# Antibody mutations against a DUF732 domain-containing protein

A helical leucine, touched by both chains of the starting antibody Fv, marks this site on a DUF732 domain-containing protein from Synechococcales. All structures and binding outcomes here are computed predictions, not measurements.

Target sequence: MRCLPFSILLSTSASFAQSSLLESVKRNPAEARILCAQFKSMNNNGQSALSPQAIKQLANQRNLSMNNSEILTTYVIGLHCPDVR

Starting Fv: VH: DVQLQESGPSLVKPSQTLSLTCSVTGDSIRRGLWSWIRKFPGNRLEYMGYVFLNGDTDYNPSLKSRISITRDTSKNQYYLDLNSVTTEDTATYYCANGGLQYWGQGTLVTVSA VL: DIVLTQSPATLSVTPGNSVSLSCRASQSIFDYLHWYQQKSHESPRLLIKFASTLASGIPSRFSGSGSGTDFTLSINSVETEDFGMYFCQQNFVALFTFGGGTKLEIK

Numbering is sequential along each chain. Each trial modifies the parent sequence, the best design so far.

## Trial 1: heavy-chain L53->R, light-chain F30->Y

Following L53->R and F30->Y, the Fv is predicted to bind far less tightly. Heavy-chain L53 in CDR-H2 lies against target E70, I71 and T74, while light-chain F30 has no steady contact. The variant cannot be placed reliably, leaving the cause open.

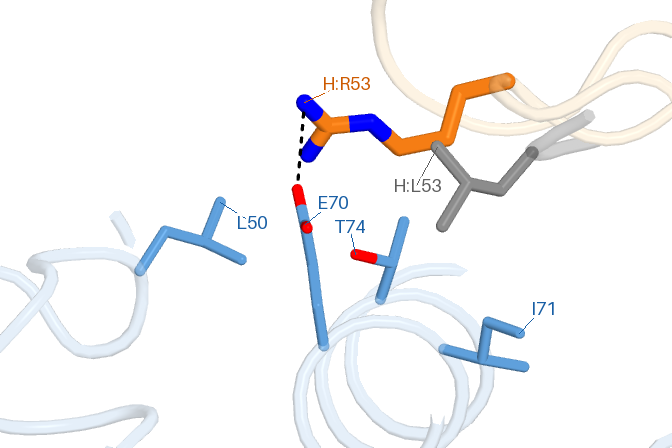
Heavy-chain L53->R near target E70, I71 and T74, with the old side chain gray, the new orange and target residues blue. Throughout, dashed lines are the polar contacts of just the one model drawn; only those that persist from model to model count as bonds in the text.

## Trial 2: light-chain F30->Y, Y32->F, F92->Y

As a result of F30->Y, Y32->F and F92->Y, predicted affinity falls. Each mutation adds or removes a hydroxyl. Light-chain Y32 and F92 both meet target P29, and Y32 hydrogen-bonds to its backbone. Losing that bond could matter, but the new pose is uncertain.

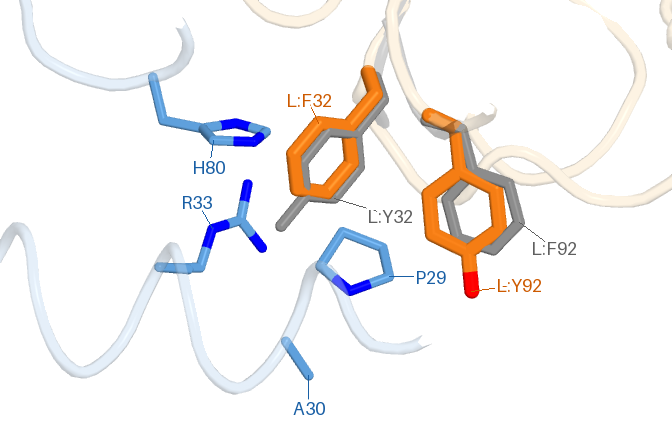
Light-chain Y32->F and F92->Y, overlaid on the parent pose near target P29 and R33.

## Trial 3: light-chain F92->Y, V93->T

Set against the parent sequence, the F92->Y, V93->T variant is superior in predicted binding and is carried forward. In CDR-L3, Y92 still rests on target P29, and T93 grazes target P29 and H80. Light-chain N91 gains hydrogen bonds with target H80, and heavy-chain Y50 reaches target L79. These gains may outweigh the lost contacts of heavy-chain R30 and R31 with target E70 and L50, respectively.

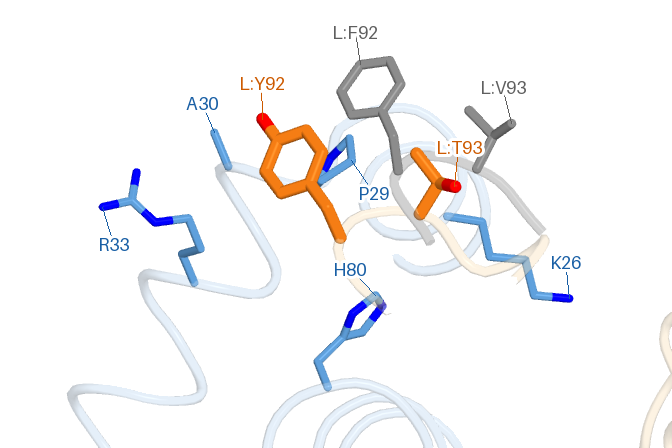
Light-chain F92->Y and V93->T near target P29 and H80.

## Trial 4: heavy-chain L53->R, light-chain Y32->F

Introducing L53->R and Y32->F greatly raises predicted binding, and both are kept. Heavy-chain R53 forms a salt bridge with target E70 while retaining contact with I71, plausibly suiting this acidic patch better than leucine. Light-chain F32 preserves packing against target R33 and H80. Both mutations appear in earlier losing combinations, so context evidently matters.

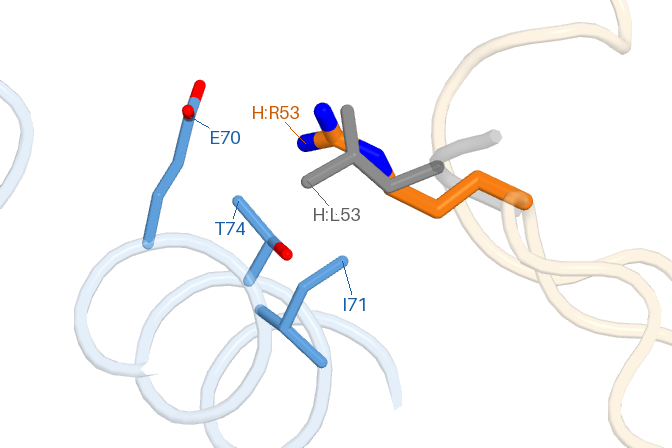
Heavy-chain L53->R near target E70, I71 and T74.

## Trial 5: heavy-chain I29->V, D56->I, light-chain F96->L

Following I29->V, D56->I and F96->L, much weaker binding is expected. Heavy-chain I29 has no steady contact, but heavy-chain D56 pairs with target K26 and light-chain F96 covers target L79. Removing the charge or the ring could hurt, though no dependable pose emerges.

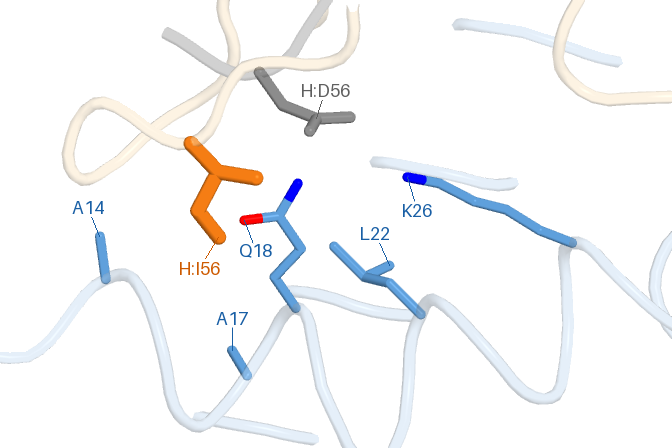
Heavy-chain D56->I near target L22 and K26.

## Trial 6: light-chain F30->Y, A94->S

As a result of F30->Y and A94->S, much predicted affinity is lost. Light-chain position 30 lies against target R33 with either ring, and position 94 remains marginal. The contacts do not explain the drop.

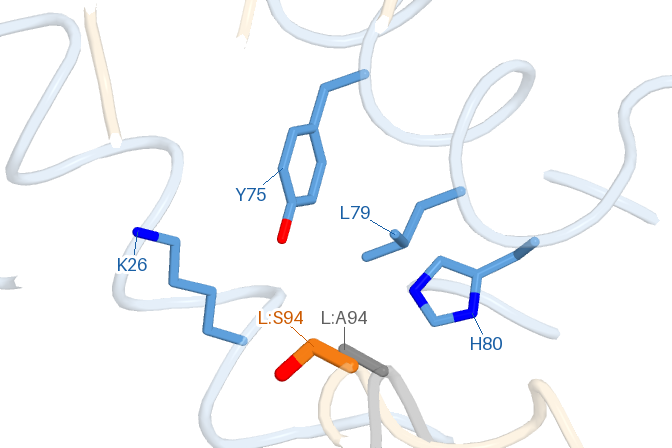
Light-chain A94->S near target K26, Y75 and L79.

## Trial 7: heavy-chain T57->V, light-chain F30->Q

Compared with the parent sequence, the T57->V, F30->Q variant is far inferior in modelled binding. Light-chain Q30 only brushes target A30, giving up the ring's packing against target R33, a possible cause. Heavy-chain V57 loses a faint contact with target K26, whose salt bridge shifts from heavy-chain D56 to D58.

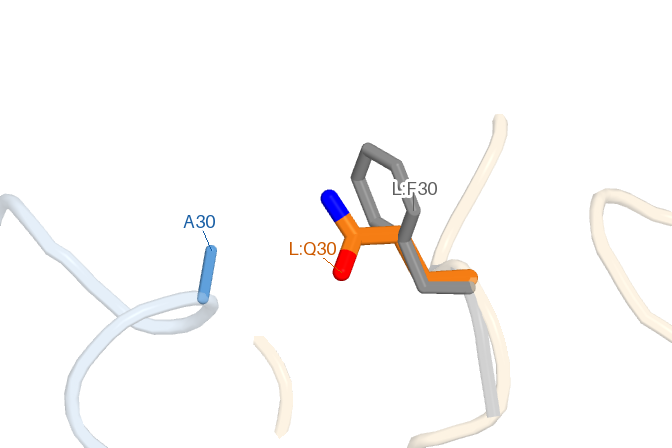
Light-chain F30->Q near target A30, with the parent overlaid on the new pose.

## Trial 8: heavy-chain D56->A, D58->N, light-chain N91->R

Introducing D56->A, D58->N and N91->R sharply lowers predicted binding. Both heavy-chain acids near target K26 disappear, and a long cation replaces light-chain N91, which hydrogen-bonds to the backbone of target L79 and H80. Either change may be costly, but the resulting pose is unreliable.

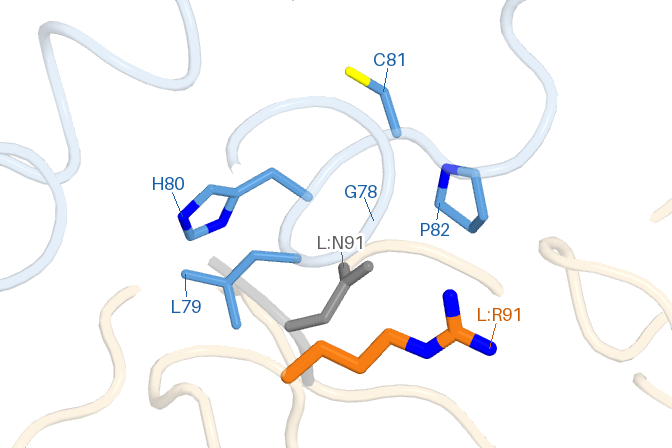
Light-chain N91->R near target L79 and H80.

## Trial 9: light-chain F32->Y, F50->M, A94->Q

Following F32->Y, F50->M and A94->Q, the Fv is expected to bind far less tightly. Light-chain Y32 still meets target R33 and H80, and Q94 reaches target K26. However, M50 loses the ring's contact with target C81, and light-chain Y92 and T93 also lose packing, which may account for the decline.

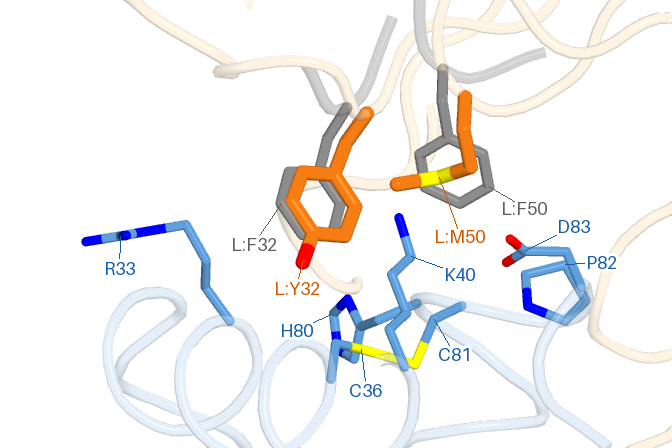
Light-chain F32->Y and F50->M near target R33, H80 and C81.

## Trial 10: heavy-chain F52->M, light-chain T93->E, A94->H

As a result of F52->M, T93->E and A94->H, predicted affinity drops steeply. Heavy-chain M52 keeps target T74 and gains I71 but abandons L22 and Y75. Light-chain E93 loosens contact with target P29. A new backbone hydrogen bond between light-chain H94 and target K26 apparently cannot compensate.

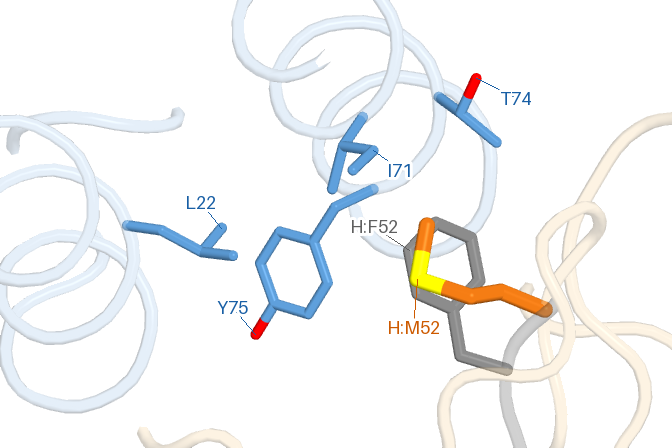
Heavy-chain F52->M near target L22, T74 and Y75.

## Trial 11: heavy-chain N54->L, D56->I, light-chain A94->S

Against the parent sequence, the N54->L, D56->I, A94->S variant shows superior predicted binding, and all three mutations are kept. Heavy-chain position 54, previously marginal, now meets target Q18, and heavy-chain I56 settles against target L22. Heavy-chain D58 takes over the salt bridge to target K26, so CDR-H2 seems to gain packing without sacrificing charge pairing. Heavy-chain Q101 adds a hydrogen bond to target D83, while light-chain S94 stays peripheral.

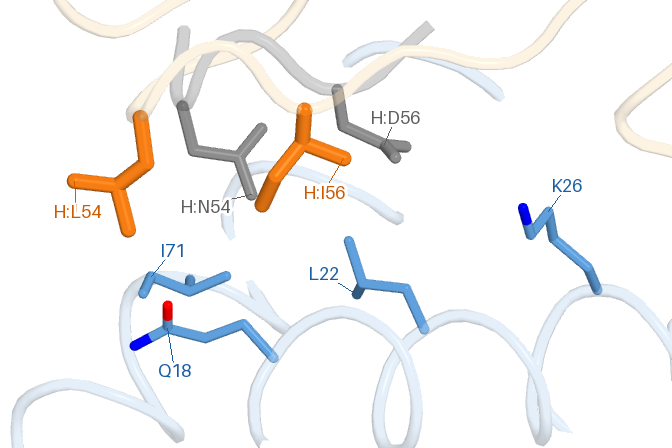
Heavy-chain D56->I and N54->L near target Q18, L22 and K26.

## Trial 12: heavy-chain I56->L, light-chain Y92->R

Introducing I56->L and Y92->R greatly lowers expected binding. Heavy-chain I56 contacts target L22, and light-chain Y92 spans target P29 and R33. Arginine might repel target R33, although the variant's placement is too uncertain to tell.

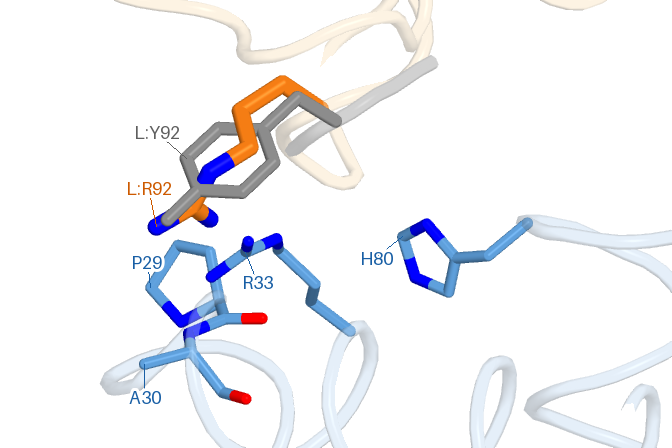
Light-chain Y92->R, overlaid on the parent pose near target P29 and R33.

## Trial 13: heavy-chain L33->W, light-chain Y92->I

Following L33->W and Y92->I, binding is predicted to be far weaker. Heavy-chain L33 in CDR-H1 fits against target Y75, G78 and L79, where tryptophan may be too bulky. Isoleucine also removes the light-chain ring beside target P29 and R33. No trustworthy pose separates these explanations.

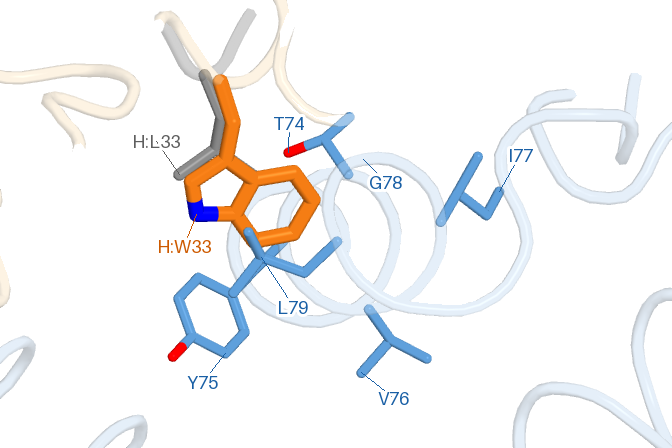
Heavy-chain L33->W, overlaid on the parent pose near target Y75, G78 and L79.

## Trial 14: heavy-chain D58->N, light-chain N91->Y

As a result of D58->N and N91->Y, computed affinity falls heavily. Heavy-chain N58 lacks the charge that pairs with target K26, and tyrosine may not reproduce light-chain N91's bonds to the target backbone. The new contacts remain unresolved.

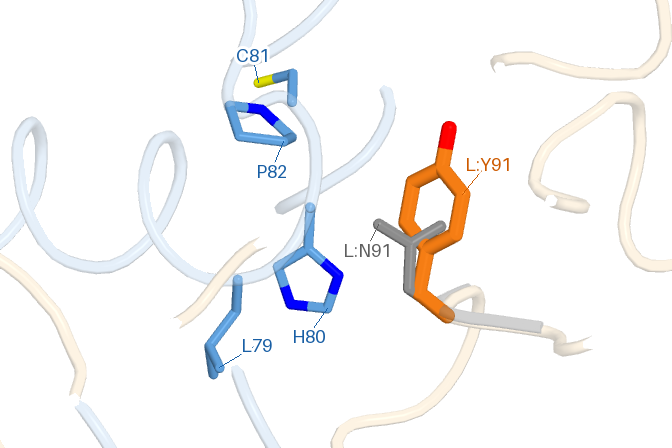
Light-chain N91->Y, overlaid on the parent pose near target L79 and H80.

## Trial 15: heavy-chain Y50->M, F52->W

Relative to the parent sequence, the Y50->M, F52->W variant has far inferior predicted binding. Heavy-chain Y50 hydrogen-bonds to target Y75, and both original rings lean on that residue. Losing the hydroxyl or enlarging the neighbouring ring may disrupt this aromatic cluster, though the variant has no reliable pose.

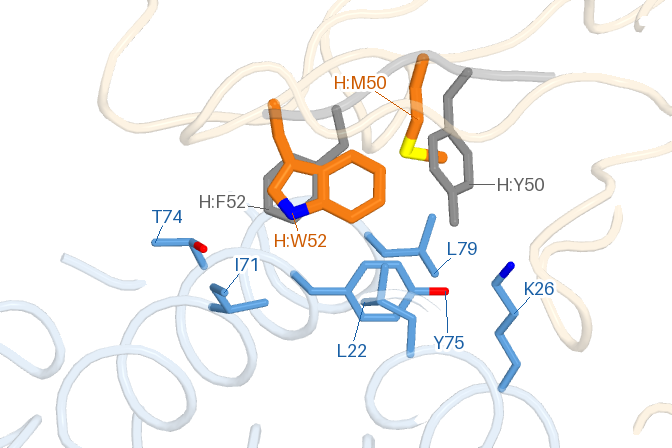
Heavy-chain F52->W and Y50->M near target L22, Y75 and L79.

## Trial 16: heavy-chain R31->Y, G98->K

Introducing R31->Y and G98->K strongly reduces predicted binding. Both add packing, heavy-chain Y31 against target T74 and K98 against target G78 and L79. Despite further gains, heavy-chain Y50 and Q101 and light-chain F30 lose contacts with target L79, D83 and R33, respectively. The added bulk may disturb the existing fit.

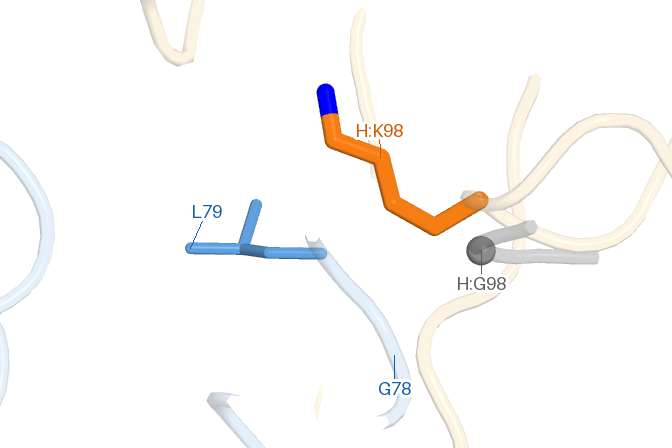
Heavy-chain G98->K near target G78 and L79.

## Trial 17: heavy-chain F52->I, light-chain F32->R

Following F52->I and F32->R, the Fv is predicted to bind much less tightly. Light-chain R32 puts positive charge near target R33 and K40, suggesting repulsion where a neutral ring fits. Heavy-chain I52 retains target T74 but, like methionine, loses L22 and Y75.

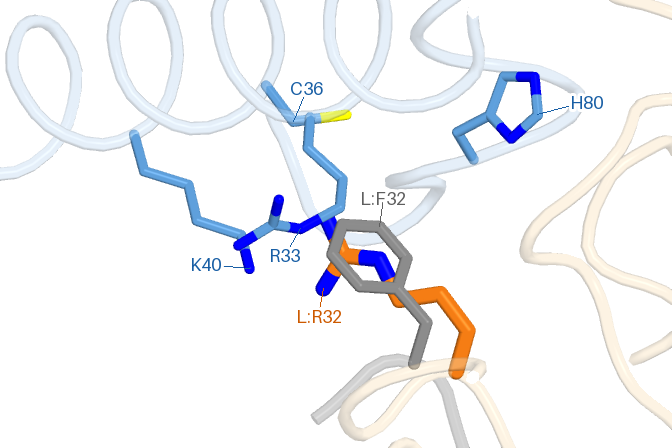
Light-chain F32->R near target R33, K40 and H80.

## Trial 18: heavy-chain R53->L, L54->I

As a result of R53->L and L54->I, predicted affinity declines. Packing against target I71 and Q18 persists, but the salt bridge to target E70 disappears. That is the likelier cause, though the two mutations are not tested separately.

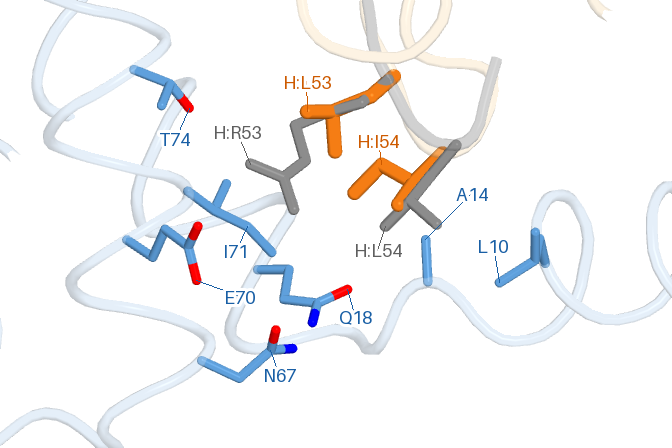
Heavy-chain R53->L and L54->I near target Q18, E70 and I71.

## The resulting design

The best design comes from trial 11 and is predicted to bind far better than the start. It carries heavy-chain L53->R, N54->L and D56->I, with light-chain Y32->F, F92->Y, V93->T and A94->S.

Final Fv: VH: DVQLQESGPSLVKPSQTLSLTCSVTGDSIRRGLWSWIRKFPGNRLEYMGYVFRLGITDYNPSLKSRISITRDTSKNQYYLDLNSVTTEDTATYYCANGGLQYWGQGTLVTVSA VL: DIVLTQSPATLSVTPGNSVSLSCRASQSIFDFLHWYQQKSHESPRLLIKFASTLASGIPSRFSGSGSGTDFTLSINSVETEDFGMYFCQQNYTSLFTFGGGTKLEIK

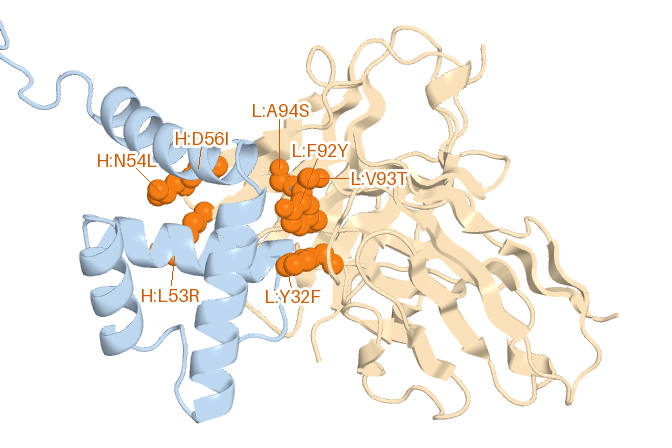
The final complex, with the target pale blue, the binder pale orange and mutated side chains as orange spheres.

## What this target wants

The predictions favor a hydrophobic core around target Y75 and L79, supplied by heavy-chain L33, Y50 and F52 and light-chain F96. Compact light-chain N91 and heavy-chain G99 hydrogen-bond to the adjacent target backbone.

In CDR-H2, they favor complementary charges, R53 for target E70 and D58 for target K26, with aliphatic side chains at 54 and 56 facing target Q18 and L22. On the light chain, they favor aromatic rings: F30, F32 and Y92 around target R33, and F50 against target C81.

They disfavor positive charge near target R33 and K40, removing these rings, and extra bulk at heavy-chain 33 or 98 or light-chain 91. Because every trial combines mutations, each single-position preference remains an inference.